# Side-chain swaps in a minibinder against a response regulator receiver domain

Target, a response regulator receiver domain-containing protein from Flavobacteriaceae: MHKLKTILLVDDDDATNYLHEIHLNNLNVAGNILKVHNGKQALDLLFSGKLLIPDLIILDINMPIINGWVFLEEYSKLRDSETSKIIMVTASINPLDETKGKTHPYVLDFIGKPLNENKFIKILNLMKN

Starting binder, 84 residues: QHLAKSRKKAKAYARMLLRELDRLYNRYLAKAKKKGPKGKKGKKKAKKDDEDDYYYYYYYSSKAKKGAKEYRKVKRPLAKLLAQ

The two are predicted to dock like this:
């Protein structure tokens, strides 16, 4: 199986980030798991001068400071060629939000959180190819 | 009420998180019990179940005190919300 180099978890809820990290570690699919708590921290981490292109970003929509939508807009402006694959997550899936997110070619899917092991397996399958 | 619905959804989500965190922690405790400090009886079965428990060994046994503290730290806000 392909092992990912870096996964970035972006969620303002510590318990959610912790649970998702446990599942990813149980699957043993990433060499490095980074966690931030809002879109500003995510943008700072990604564009702080060192080249960092995570293989996968798990992006929460509802966050303080810079939410997932604002993050996605700013990310698309700042990254024009090499992009991470993004899974957007939310506690309540809304078809309008799902459609909006999928207008971005690097957004693979919208999935209800919390993510369990089976949902992570689905995500990893989407990343094949 | 809008606020009442929002709080009810937050409690429902917190309940799901707590249930999963407890499930995973209890799996760790069960595996730690089987291994014991003197588990010389070769745990040589490199099975899928052993791989599924690898994170618990890695996270809790080598950092058991820190892992238990982090588990309690992330649970505390959830328990507080559910008690309101």
């Amino acid at each position: 199986m392909h092992k990912l180099k870096t996964i970035l978890l972006v969620d303002d809820d510590d318990a959610t980030n912790y649970l998702h990290e446990i599942h990813l570690n149980n699957l043993n699919v990433a060499g490095n798991i980074l966690k931030v708590h809002n879109g500003k921290q995510a943008l700072d981490l990604l564009f702080s001068g060192k080249l960092l292109i995570p293989d996968l970003i798990i992006l929460d929509i509802n966050m303080p400071i810079i939410n997932g939508w604002v993050f996605l807009e700013e990310y698309s402006k700042l990254r024009d060629s090499e992009t991470s694959k993004i899974i957007m997550v939310t506690a309540s899936i809304n078809p309008l939000d799902e459609t909006k997110g999928k207008t971005h070619p690097y957004v693979l899917d919208f999935i209800g959180k919390p993510l369990n092991e089976n949902k992570f397996i689905k995500i990893l399958n989407l990343m094949k190819n | 009420q809008h606020l009442a619905k929002s709080r009810k959804k937050a409690k429902a989500y917190a309940r799901m998180l707590l249930r999963e965190l407890d499930r995973l922690y209890n799996r760790y405790l069960a595996k730690a019990k089987k291994k014991g400090p003197k588990g010389k009886k070769g745990k040589k079965k490199a099975k899928k179940d052993d791989e599924d428990d690898y994170y618990y060994y890695y996270y809790y046994s080598s950092k058991a005190k820190k892992g238990a503290k982090e588990y309690r730290k992330v649970k505390r806000p959830l328990a507080k919300l559910l008690a309101q």

The site centred on a helical stretch of the target carrying Ala15, Thr16, Tyr18, Leu19, Ile22 and Asn26, along with a loop holding Lys113 and Pro114. The binder met it with two helices.

All structures were computed, as was every judgement of whether a swap helped or hurt binding; nothing was measured. Each mutant was built on and compared with the template, the best design up to that point, and its swaps were kept only if it did better.

## Methionine 16 to glutamate, leucine 17 to arginine, tyrosine 71 to glutamine, leucine 78 to asparagine

The predicted binding outlook was strongly negative. Binder Met16 and Leu17 had rested on target Pro114, and binder Leu78 on target Ala15, while Tyr71 only grazed the site. No reliable pose emerged, plausibly because charged and polar groups suit those nonpolar surfaces poorly.

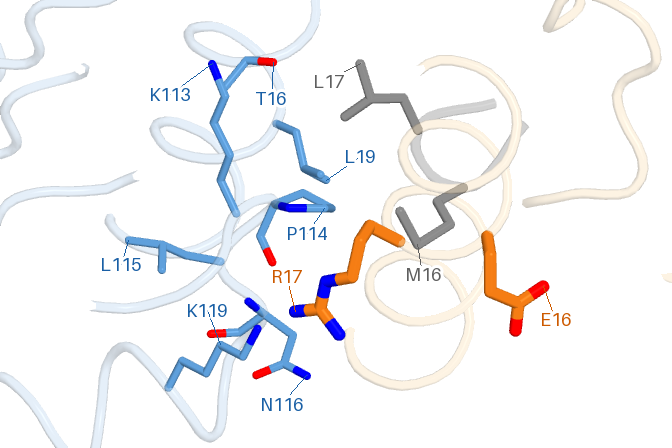
Leucine 17 to arginine and methionine 16 to glutamate, overlaid on the earlier pose near target Leu19 and Pro114, with old side chains gray, new ones orange and target residues blue. The close-ups each come from a single predicted structure, whose polar contacts are dashed; the text follows the consensus of the predictions, so the two can differ.

## Leucine 17 to methionine, arginine 23 to glutamate, tyrosine 55 to arginine

This mutant was expected to bind less avidly than the template. In the binder's first helix, Met17 kept target Pro114 and added Ala15, Thr16 and Leu19. The other swaps lost only glancing contacts with target His23 and Asn25, so the contacts did not explain the decline.

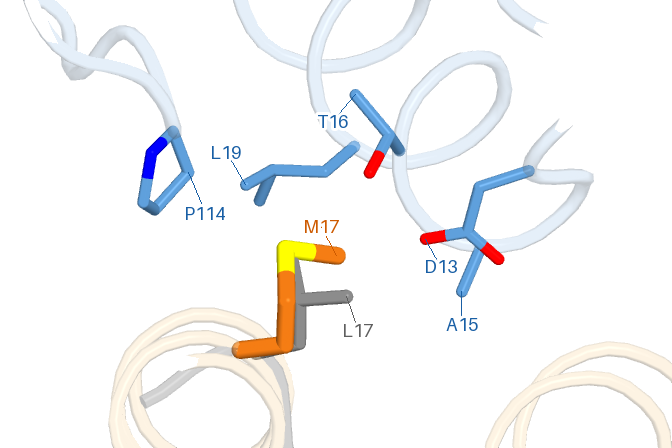
Leucine 17 to methionine beside target Ala15, Thr16, Leu19 and Pro114.

## Methionine 16 to lysine, aspartate 52 to leucine, tyrosine 55 to isoleucine

Predicted affinity decreased, and the binder's placement became uncertain. The loop residues 52 and 55 had contributed little contact, making the main suspect the charged lysine where methionine had covered target Pro114.

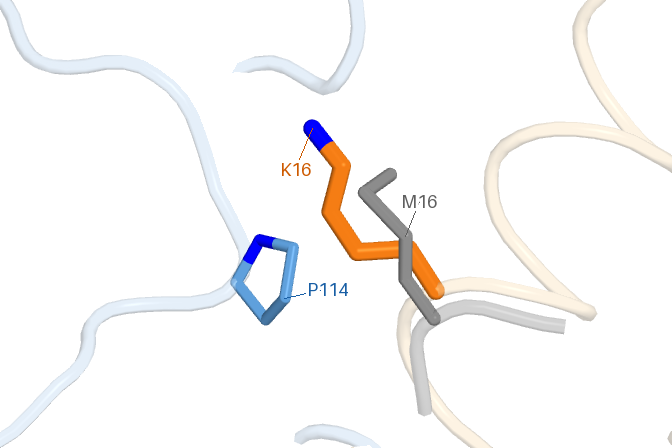
Methionine 16 to lysine beside target Pro114.

## Leucine 17 to alanine, glutamate 51 to aspartate, tyrosine 56 to glutamate, valine 74 to isoleucine

With these swaps, affinity was expected to fall sharply. No dependable pose was found. Alanine may have been too short to reach target Pro114, or isoleucine too bulky where the second helix's Val74 had fitted against target Ala15 and Tyr18. Both loop positions had been peripheral.

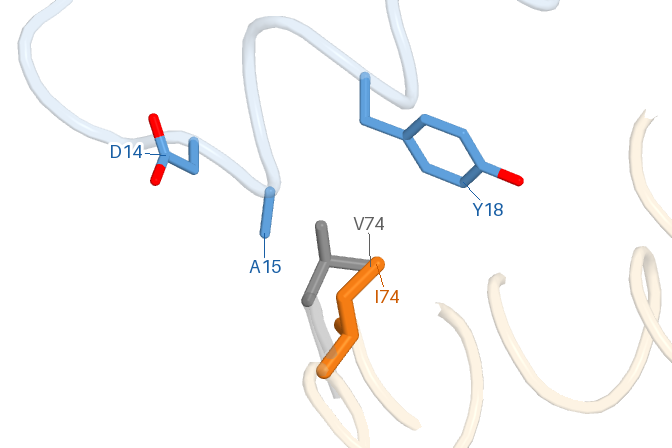
Valine 74 to isoleucine, overlaid on the earlier pose near target Asp14, Ala15 and Tyr18.

## Leucine 17 to methionine, tyrosine 56 to glutamate, tyrosine 59 to leucine

This combination was predicted to lower affinity. Binder Met17 again spread across target Ala15, Thr16, Leu19 and Pro114, position 56 lost a faint touch on target Asn26, and position 59 stayed off the interface. Once again, broader contact had not meant a better design.

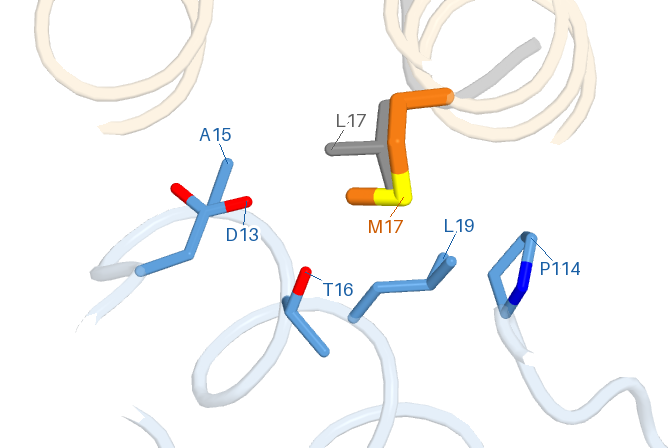
Leucine 17 to methionine among target Ala15, Thr16, Leu19 and Pro114.

## Leucine 17 to valine, leucine 24 to alanine

The computed binding outlook was positive, and this mutant became the template. Binder Val17 kept target Pro114 and added Ala15. Binder Ala24 gave up target His23, retained Ile22 and made a backbone hydrogen bond to Asn26.

Elsewhere, binder Lys31 hydrogen-bonded to the backbone of target Asn26, and binder Tyr71 settled against target Tyr18. The smaller side chains may have let the helices seat more closely, though neither swap was tested alone.

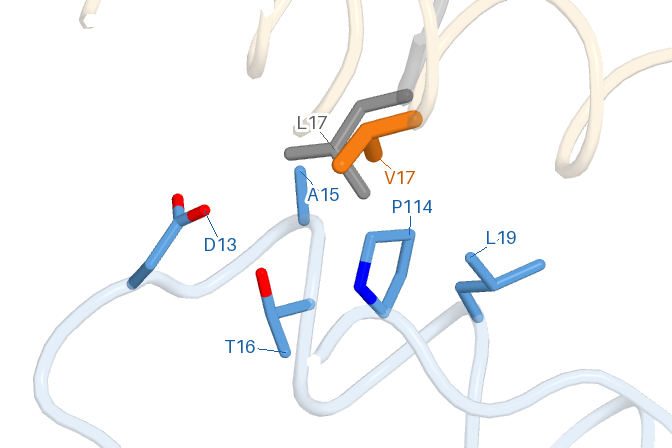
Leucine 17 to valine beside target Ala15 and Pro114.

## Glutamate 20 to valine, alanine 24 to asparagine, glutamate 70 to isoleucine, valine 74 to glycine

The mutant was expected to bind far less avidly than the template, and it had no trustworthy pose. Binder Glu20 had lain against target Leu19, and binder Glu70 had touched target Tyr18 and paired with target Lys35. Asparagine may have crowded target Ile22, while glycine removed the side chain covering target Asp14, Ala15 and Tyr18.

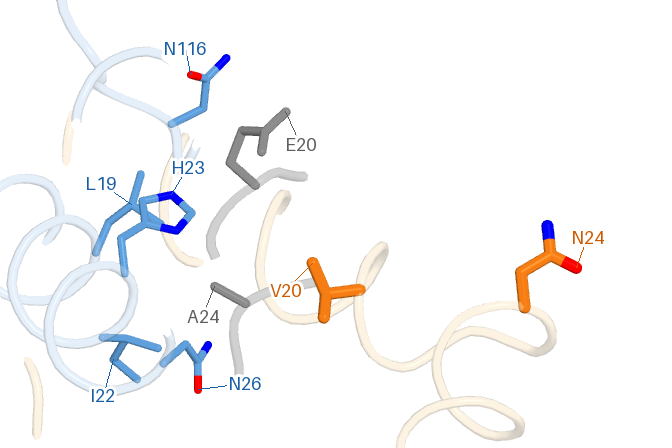
Alanine 24 to asparagine and glutamate 20 to valine, overlaid on the earlier pose near target Leu19, Ile22 and Asn26.

## Glutamate 20 to arginine, alanine 24 to glutamine, arginine 27 to alanine, glycine 67 to methionine

Modelled affinity dropped steeply, with no convincing pose. Binder Ala27 could not keep arginine's salt bridge to target Glu117, and longer side chains at 20 and 24 may have crowded target Leu19 and Ile22. The effect of methionine at 67, whose backbone had bonded to target Tyr18, could not be separated out.

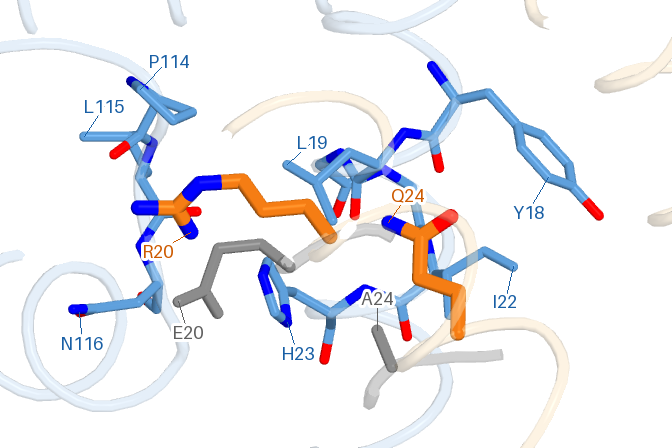
Alanine 24 to glutamine and glutamate 20 to arginine, overlaid on the earlier pose near target Leu19, Ile22 and His23.

## Tyrosine 13 to histidine, alanine 24 to isoleucine, glycine 67 to tyrosine, glutamate 70 to tyrosine

Given these swaps, a large loss of affinity was predicted. The complex could not be modelled with confidence. Binder Tyr13 had hydrogen-bonded to target Thr16 and leaned on Ala91, Lys113 and Pro114, a reach that histidine probably lacked. The other swaps all added bulk near target Tyr18 and Ile22.

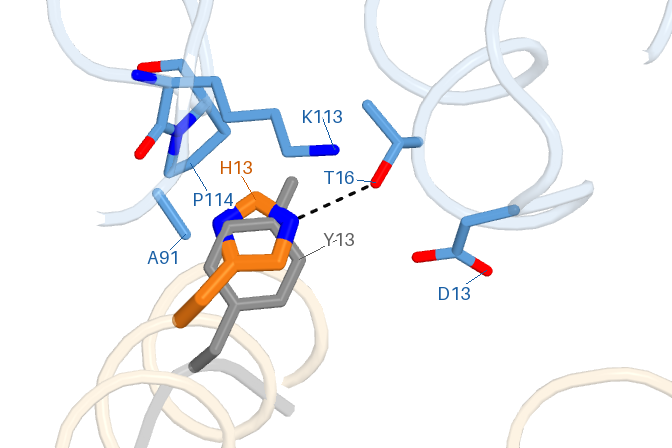
Tyrosine 13 to histidine near target Thr16, Ala91, Lys113 and Pro114.

## Tyrosine 71 to isoleucine, leucine 78 to arginine

This pair came out as strongly affinity-lowering in the prediction, without a settled pose. It removed the binder's aromatic ring from target Tyr18 and put a charge where leucine had covered target Ala15. Either could have undermined the second helix's grip.

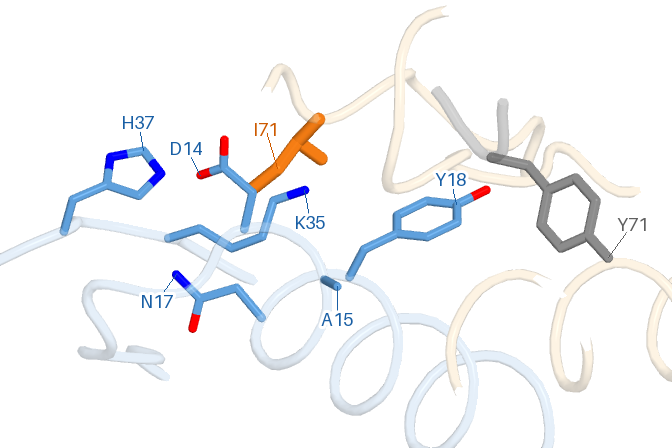
Tyrosine 71 to isoleucine, overlaid on the earlier pose near target Ala15 and Tyr18.

## Tyrosine 13 to arginine, glutamate 20 to serine

The modelled binding outlook was heavily negative. Binder Arg13 kept the hydrogen bond to target Thr16 and gained a salt bridge to target Asp13, but lost tyrosine's packing and sat near the like charge of target Lys113. Binder Ser20 still touched target Leu19, while binder Val17 lost target Pro114. The new ion pair apparently could not make up for these losses.

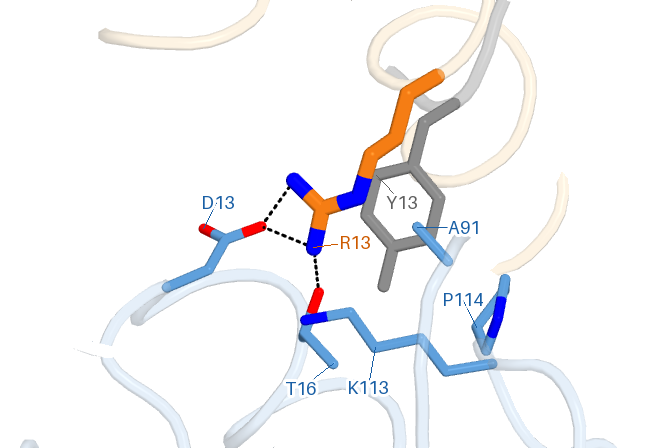
Tyrosine 13 to arginine near target Asp13, Thr16, Lys113 and Pro114.

## Arginine 27 to lysine, tyrosine 28 to phenylalanine, lysine 43 to isoleucine, glycine 67 to leucine

This mutant was predicted to bind more avidly than the template and replaced it. Binder Leu67 kept the backbone hydrogen bond to target Tyr18 and added packing against Tyr18, Glu21 and Ile22, plausibly filling space that glycine had left empty.

Binder Lys27 preserved the salt bridge to target Glu117 and also touched Asn26. Binder Phe28 stayed on target Ile22 and gained a backbone hydrogen bond to Asn26, and binder Lys63 bonded to target Asn25. Ile43 made no lasting contact. No single swap could claim the gain.

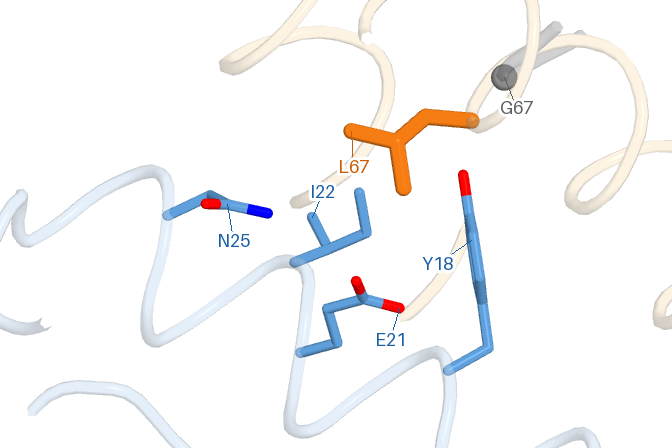
Glycine 67 to leucine beside target Tyr18, Glu21 and Ile22.

## Histidine 2 to serine, valine 17 to leucine, aspartate 50 to methionine, leucine 67 to isoleucine

Computed affinity fell far below the template's. Binder Leu17 lost target Ala15, and binder Ile67 held Tyr18 but lost Glu21 and Ile22. Positions 2 and 50 were off the interface, so side-chain shape at 17 and 67 seemed the likelier cause. Binder Glu70 no longer sat close to the like charge of target Glu21, but that did not rescue the design.

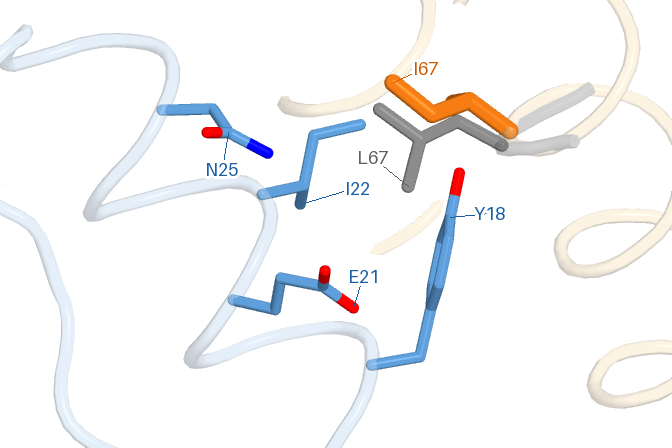
Leucine 67 to isoleucine near target Tyr18, Glu21 and Ile22.

## Glutamate 20 to glutamine, alanine 24 to lysine

With this pair, affinity was expected to plunge, and no credible pose remained. Glutamine kept roughly glutamate's shape beside target Leu19 but dropped its charge. Lysine was the more drastic change, putting a long, charged chain where a methyl group had met target Ile22.

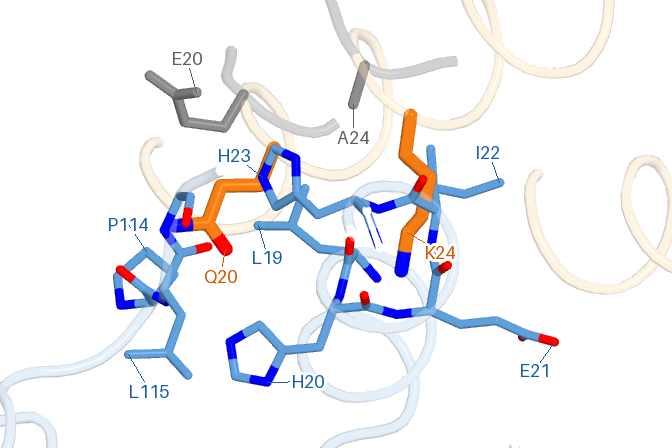
Alanine 24 to lysine and glutamate 20 to glutamine, overlaid on the earlier pose near target Leu19, Ile22 and His23.

## Alanine 32 to asparagine, tyrosine 59 to phenylalanine, glutamate 70 to proline

The mutant was predicted to enhance affinity and became the template. Binder Pro70 stayed against target Tyr18, shedding both the repulsion from target Glu21 and the salt bridge to target Lys35. Binder Asn32 brushed target Asn25, Phe59 stayed clear of the site, and Lys27 added packing on target Glu117.

However, binder Phe28 and Lys63 lost their hydrogen bonds, and Leu67 lost its packing on target Tyr18. Charge relief may have helped, but the contacts explained the gain only partly.

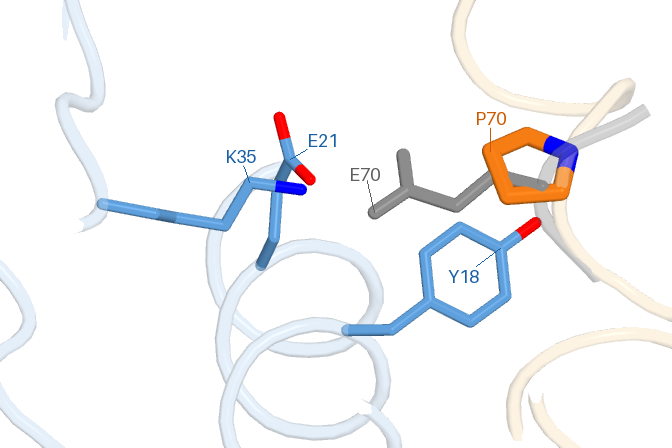
Glutamate 70 to proline near target Tyr18, Glu21 and Lys35.

## Glutamate 20 to tryptophan, lysine 31 to leucine, leucine 67 to glutamine, alanine 68 to lysine

The predicted outlook for binding was very poor, and the pose was unresolved. Tryptophan may have been too large beside target Leu19, leucine could not supply lysine's hydrogen bond to target Asn26, and glutamine put a polar group by target Ile22. Binder Ala68 had only skimmed target Tyr18.

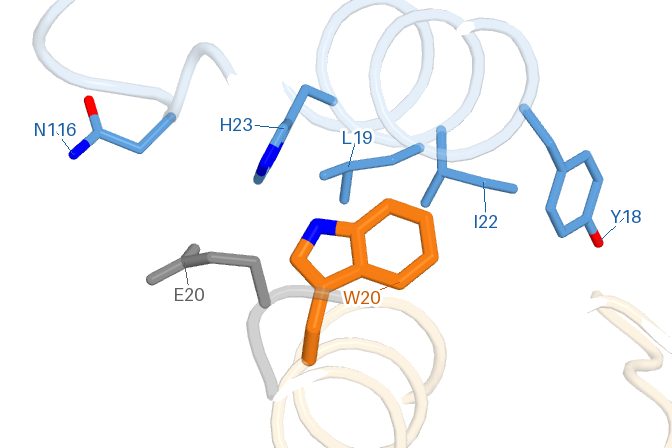
Glutamate 20 to tryptophan, overlaid on the earlier pose near target Tyr18, Leu19 and Ile22.

## Lysine 31 to asparagine, lysine 35 to arginine

This mutant was expected to bind about as well as the template, which was retained. Binder Asn31 lost the hydrogen bond to target Asn26's backbone, and binder position 35 had no steady contact either way. That bond therefore looked dispensable.

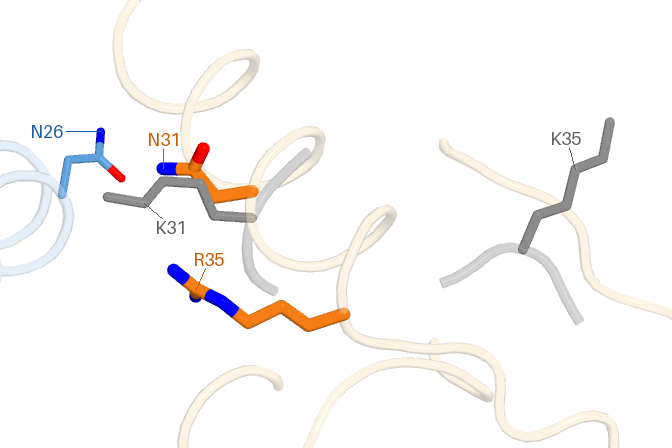
Lysine 31 to asparagine and lysine 35 to arginine, shown with target Asn26.

## Lysine 27 to arginine, phenylalanine 28 to tryptophan, tyrosine 71 to tryptophan

Predicted affinity decreased greatly. Binder Arg27 kept the salt bridge to target Glu117 but lost lysine's packing there and on Asn26. Binder Trp28 now pressed on target Asn26, and Trp71 stayed on target Tyr18. The larger rings may have fitted badly, though these modest contact changes hardly accounted for so large a drop.

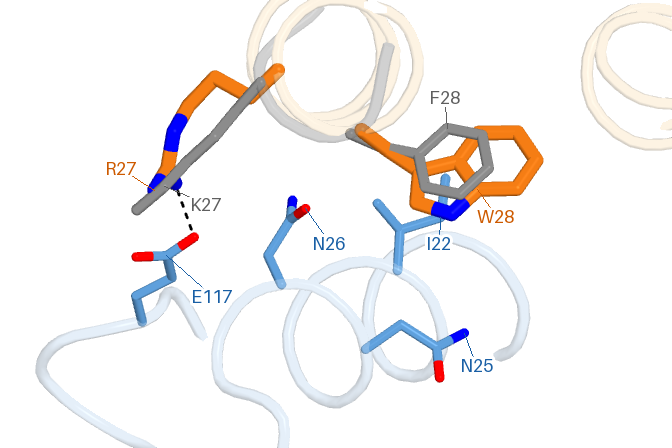
Lysine 27 to arginine and phenylalanine 28 to tryptophan near target Ile22, Asn26 and Glu117.

## What the predictions favored

The best design overall: QHLAKSRKKAKAYARMVLRELDRAYNKFLAKNKKKGPKGKKGIKKAKKDDEDDYYYYYFYSSKAKKLAKPYRKVKRPLAKLLAQ

It carried Val17, Ala24, Lys27, Phe28, Asn32, Ile43, Phe59, Leu67 and Pro70 as its changes. It was predicted to bind far better than the starting design, with a confidently modelled interface.

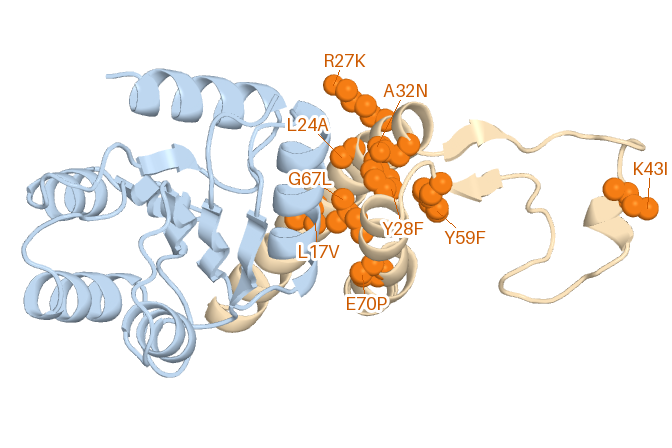
The final complex, with the target pale blue, the binder pale orange and side chains that differ from the start as orange spheres.

On the binder's first helix, the predictions favored Tyr13 for packing on the target's Pro114 loop and bonding to Thr16, with nonpolar Met16 and compact Val17 alongside. Binder Glu20 and Leu21 covered target Leu19, a small Ala24 faced target Ile22, and a positive Lys27 paired with target Glu117.

On the second helix, they favored leucine at 67 against target Glu21 and Ile22, with uncharged Pro70, aromatic Tyr71 and nonpolar Val74 and Leu78 around target Tyr18 and Ala15.

Because swaps always came in groups, these preferences remained inferences. The predictions argued against enlarging Ala24, replacing Glu20 or Tyr13, putting charges against target Pro114 or Ala15, and trading close-fitting side chains for bigger ones just to gain contacts.